Side-chain swaps in a minibinder against a Myxococcota peroxidase

The target was a peroxidase from Myxococcota, possibly a single domain of it.

Target sequence: MKLTNEQVAEIVAEASKKMSDPNYSAVMVGGFVQSQTPAAQFISAHDQDLGGAESVVNVIFHCALISTFFQRSGGRTPRTLGYDDLDLAARGKPLDHLAKVQPAVADFIKTNVENTHAQELIAIIAIGFHAVS

Starting minibinder: NKEAEEKLIETVRNFFGGFGPDVLDKIVKFFRKWFRRWQEALEKGDPKKTNKYHWALLLAFVDLLIMSDEEEVKKYLKDFSEELEN

All structures and binding effects described here were computed, and would need experiments to confirm them.

The first variant, K7L in the binder's first helix, was predicted to be very harmful. The lysine had rested against target N23, whereas with leucine the binder could not be placed reliably. A polar side chain may suit the neighborhood of that asparagine better than a purely hydrocarbon one. The starting design remained the running best.

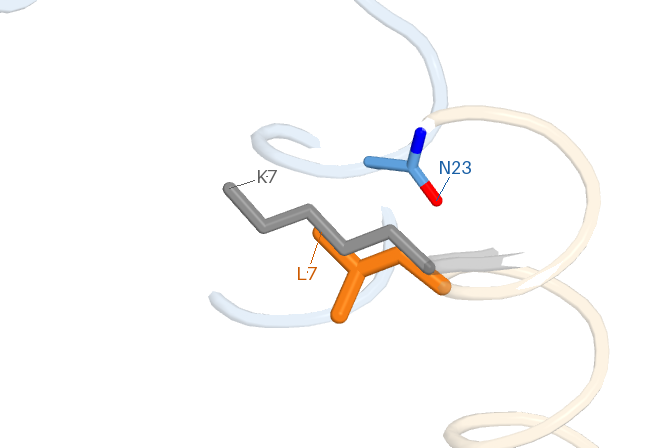
K7L beside target N23, with the old side chain in gray, the new one in orange and the target in blue. These views use one predicted model apiece and draw its polar contacts as dashes; the discussion ignores those that don't recur across predictions.

L57N, in the binder's third helix, was expected to reduce affinity sharply. The leucine had lain against target P22, and the asparagine variant gave no trustworthy bound model. A polar amide is probably a poor partner for the nonpolar proline ring.

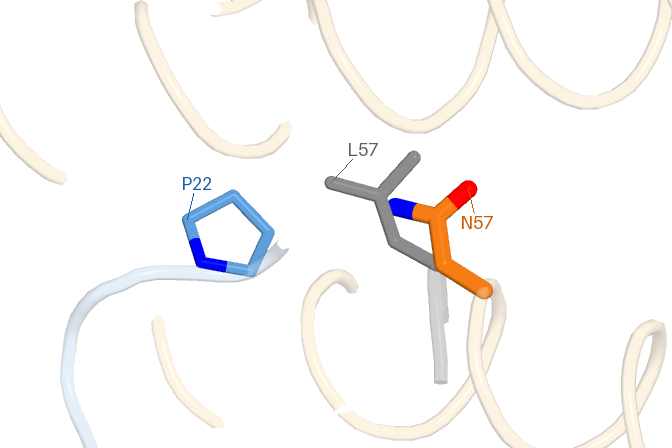
L57N with target P22.

Also in the third helix, H54K underperformed badly in silico. The histidine had contacted target S20 and P22 and hydrogen-bonded to S25, while lysine only grazed target M19 and S20. A flexible, charged chain apparently could not stand in for a flat ring here.

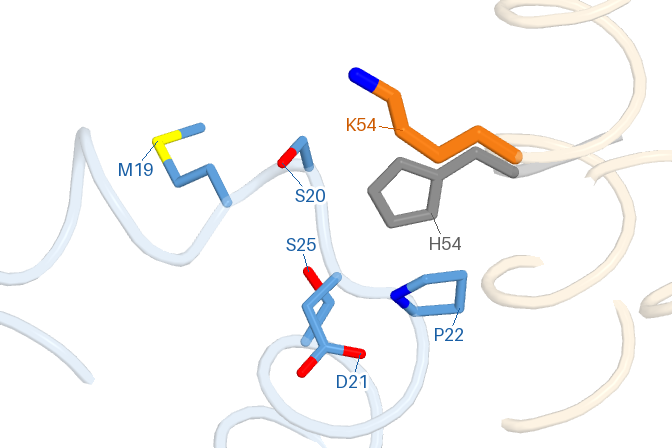
H54K with target M19, S20, D21, P22 and S25.

The first-helix swap L8S was computed to be strongly unfavorable. Leucine had sat against target N23, and with serine the binding arrangement became uncertain. The loss of nonpolar bulk was a plausible cause.

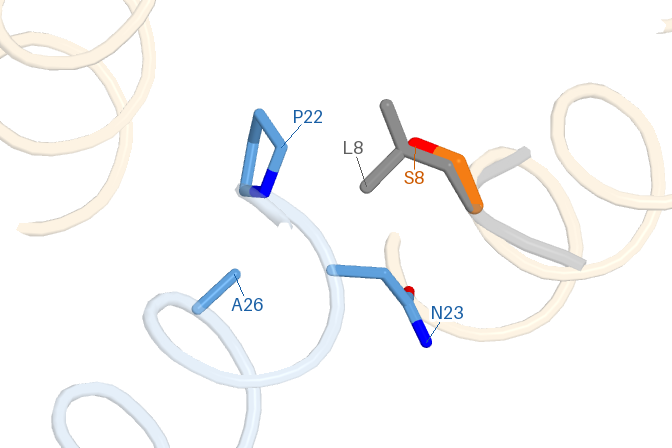
L8S with target P22, N23 and A26.

L57V was predicted to be harmful. Valine kept the position nonpolar but scarcely reached target P22, which leucine had covered, and a new contact between binder L58 and target A26 did not make up for it. This suggested that position 57 needed length as well as hydrophobicity.

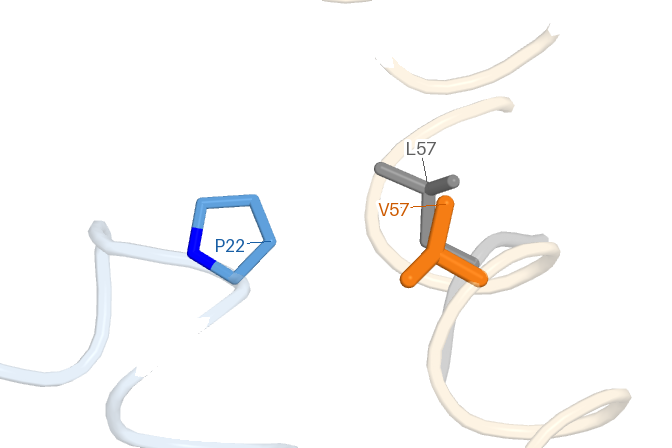
L57V with target P22.

With L8V, affinity was expected to fall steeply. Valine still met target N23, and binder F15 picked up target V27. However, binder H54 lost its hydrogen bond to target S25, and binder L57 came away from target P22. The shorter, beta-branched residue may have changed how the helices sat on the target, so that the cost appeared away from the swap itself.

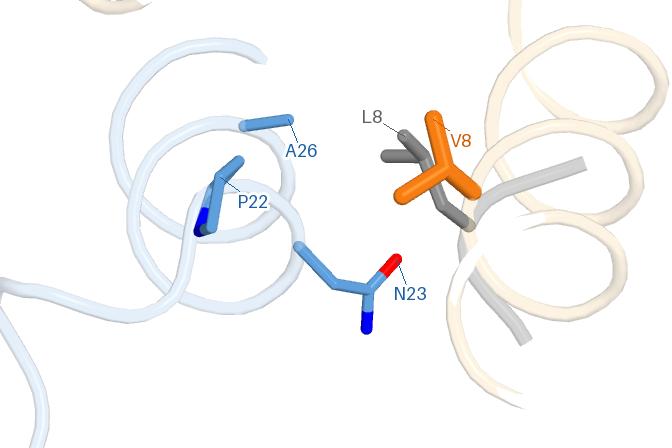
L8V with target P22, N23 and A26.

V62L, in the third helix, underperformed the running best in silico. Valine had touched target V29 and V57, whereas leucine touched target V57 and I60. Binder T11 gained target V27, but binder K7 lost target N23 and binder F61 lost target G30. The larger side chain may have been too much for this hydrophobic patch, nudging other contacts out of place.

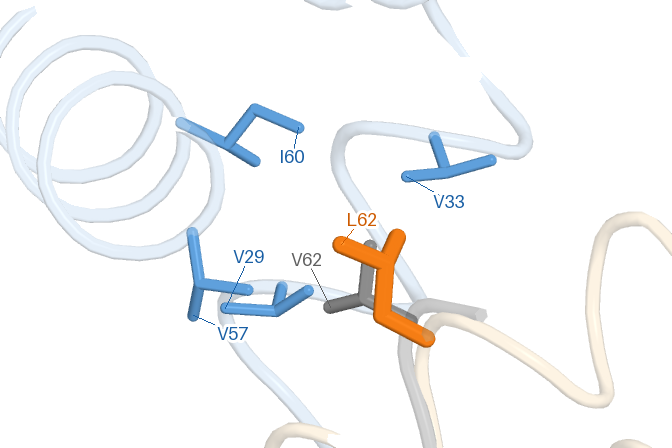
V62L with target V29, V33, V57 and I60.

W55K, in the same helix, was expected to enhance affinity. Tryptophan had spread across target E54, V57 and N58. Lysine kept only the contact with E54, but formed a salt bridge with it. Pairing with the acidic side chain seemed to be worth more than broad aromatic coverage, and this variant became the running best.

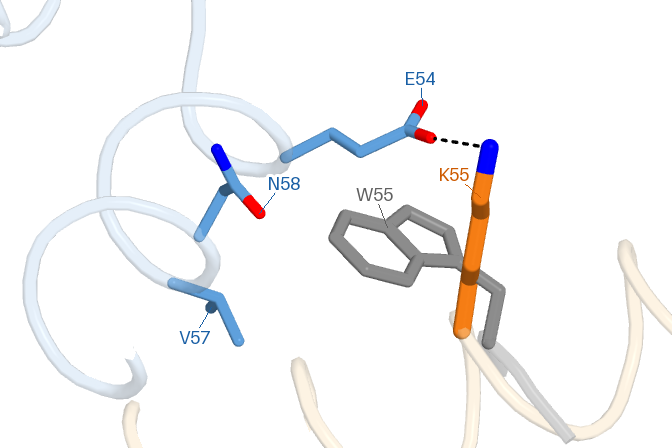
W55K with target E54, V57 and N58.

On that background, L65S was predicted to be severely harmful. This leucine, further along the third helix, had covered target G30 and V33, and no dependable complex emerged with serine. Glycine leaves a shallow hollow on a helix surface, which a small polar residue probably could not fill.

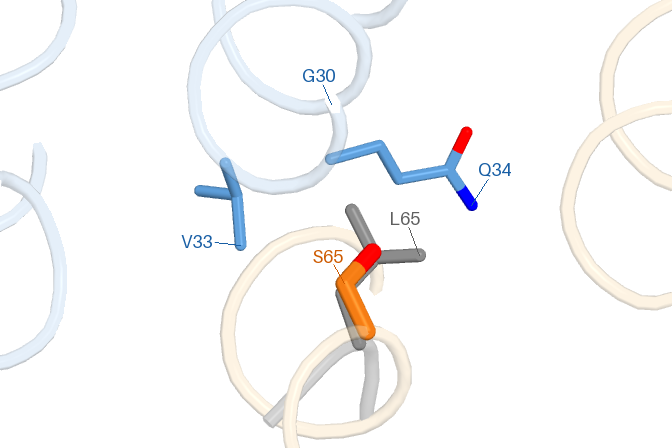
L65S with target G30, V33 and Q34.

L8F was computed to be favorable. Phenylalanine retained leucine's contact with target N23 and also reached P22. Elsewhere, binder F15 gained target V27, and binder V62 exchanged target V57 for V33 and I60. Aromatic rings often sit well against proline, and together with the serine and valine results this suggested that position 8 rewarded a large nonpolar group. L8F joined W55K in the running best.

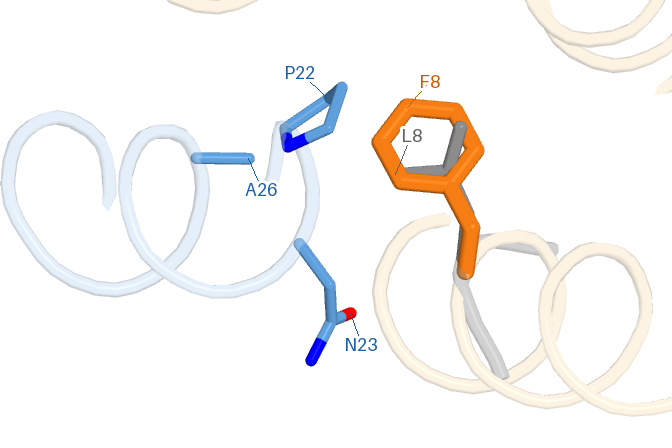
L8F with target P22, N23 and A26.

L57S was expected to reduce affinity. Leucine's contact with target P22 vanished, and serine found no lasting partner. Binder L58 shifted from target A26 to V29, while binder V62 returned to target V57 at the expense of V33 and I60. As with asparagine and valine, the likely problem was poorer coverage of the proline.

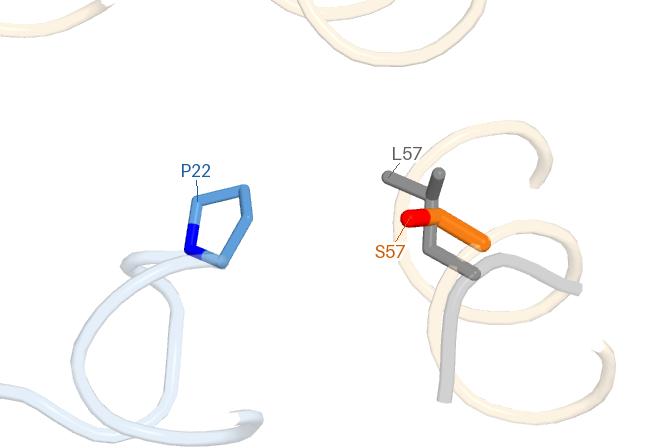
L57S with target P22.

The charge reversal K7E was predicted to be harmless, with no clear gain. Glutamate lay against target N23 as lysine had, and added a hydrogen bond to it. Set beside K7L, this implied that polarity mattered more at this position than the sign of the charge. The running best kept its lysine.

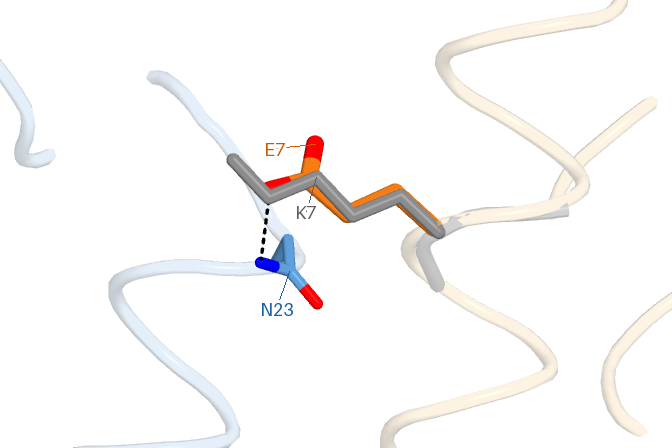
K7E with target N23.

H54F performed about as well as the running best in silico. Phenylalanine preserved the contacts with target S20 and P22 but gave up those with S25, including the hydrogen bond, and binder V62 traded target I60 for V57. The hydrogen bond therefore looked dispensable as long as a ring occupied the site. The swap was not carried forward.

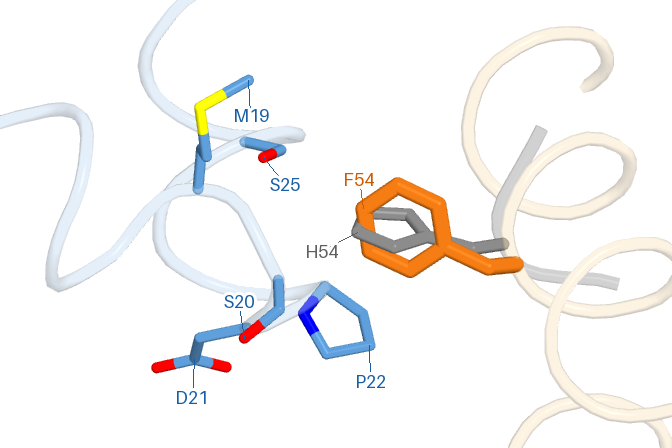
H54F with target M19, S20, D21, P22 and S25.

The third-helix swap L59I was predicted to be helpful. Leucine had touched target A53 and V57, and isoleucine held on to both while adding target E54. Binder V62 also regained target V57. Because the two side chains are the same size, the benefit presumably came from shape, with the earlier branch fitting this target helix more closely. The running best now carried L8F, W55K and L59I.

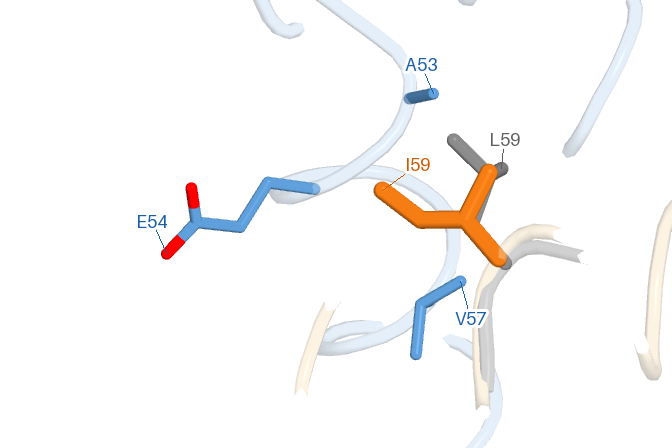
L59I with target A53, E54 and V57.

E10N, in the first helix, was computed to be roughly neutral. Neither glutamate nor asparagine made a persistent contact with the target, which probably explained why removing the charge mattered so little. Glutamate was retained.

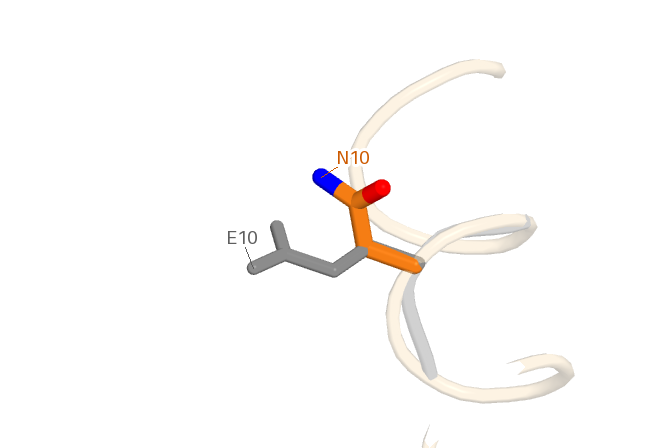
E10N, with no target residue near enough to be drawn.

L65F was computed to be unfavorable. Where leucine had covered target G30 and V33, phenylalanine lay against V33 and Q34, and binder V62 lost target V29 and V57. The ring may have been too bulky for the hollow at the glycine, lifting the neighboring turn of the binder helix. With serine also disfavored, a medium-sized nonpolar side chain appeared to fit best.

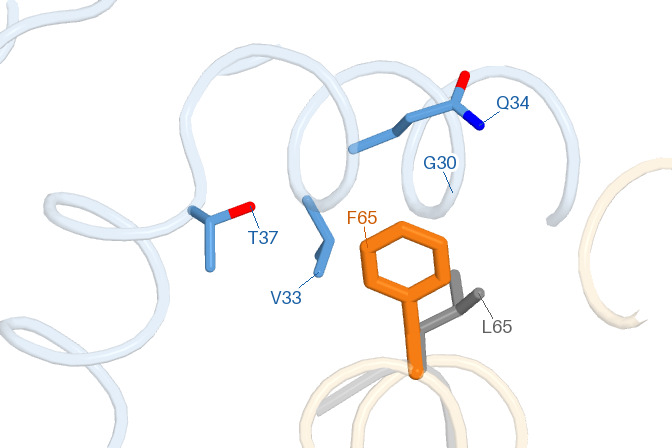
L65F with target G30, V33, Q34 and T37.

H54Y was expected to leave affinity essentially unchanged. Tyrosine kept the contact with target P22 and the hydrogen bond to S25. It no longer leaned on target S20, but formed a hydrogen bond to the backbone of M19. The extra bond brought no clear benefit, again pointing to the ring as the important feature, and histidine stayed in the running best.

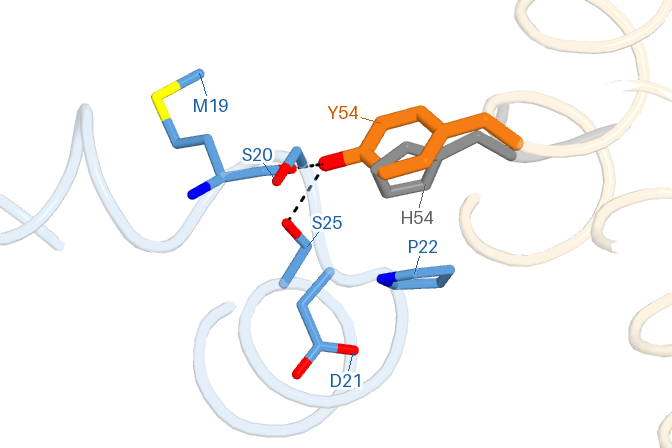
H54Y with target M19, S20, D21, P22 and S25.

F35V, in the binder's second helix, was predicted to be harmless but no improvement. Phenylalanine had touched target P22, while valine made no consistent contact with the target. That contact may have been expendable because binder F8, W38, H54 and L57 also surrounded the proline. The swap was not kept.

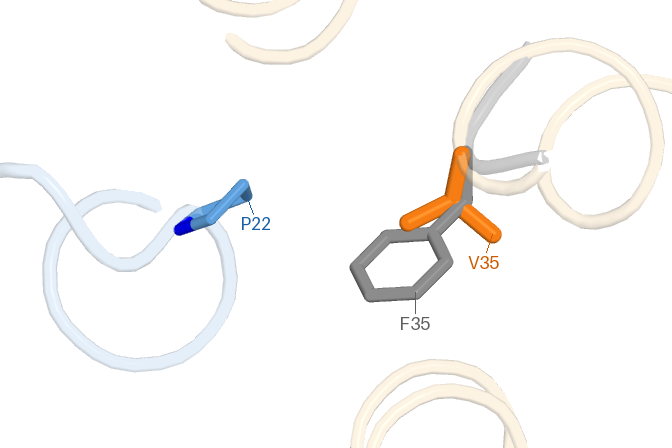
F35V with target P22.

The best design overall combined L8F, W55K and L59I. It far outperformed the starting design in silico, and its interface was modelled with confidence.

Final minibinder: NKEAEEKFIETVRNFFGGFGPDVLDKIVKFFRKWFRRWQEALEKGDPKKTNKYHKALLIAFVDLLIMSDEEEVKKYLKDFSEELEN

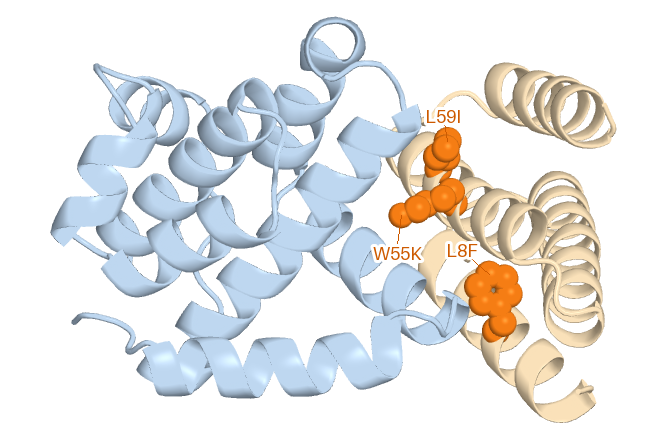
The final complex, with the target in pale blue, the binder in pale orange and the side chains changed by L8F, W55K and L59I as orange spheres.

Taken together, the predictions favored a binder that enclosed target P22 and N23 with substantial side chains. Binder position 8 did best with a large aromatic residue and position 57 with leucine, while position 54 accepted histidine, phenylalanine or tyrosine about equally. Position 7 tolerated a long polar residue of either charge. Binder E10 and F35 could each be swapped with little predicted effect.

Along the target's helical surface, the predictions favored closely sized aliphatic residues on the binder: isoleucine at 59 against target A53, E54 and V57, valine at 62 against target V29, V33, V57 and I60, and leucine at 65 over target G30 and V33. Lysine was preferred to tryptophan at binder position 55, beside target E54, although the final model showed that pair in contact without the salt bridge. Binder T11, F15, W38, L58 and F61 also lined the interface, but their preferences went untested. The swaps to avoid, by these predictions, were smaller or polar residues at 8 and 57, leucine at 7, lysine at 54, serine at 65, and added bulk at 62 or 65.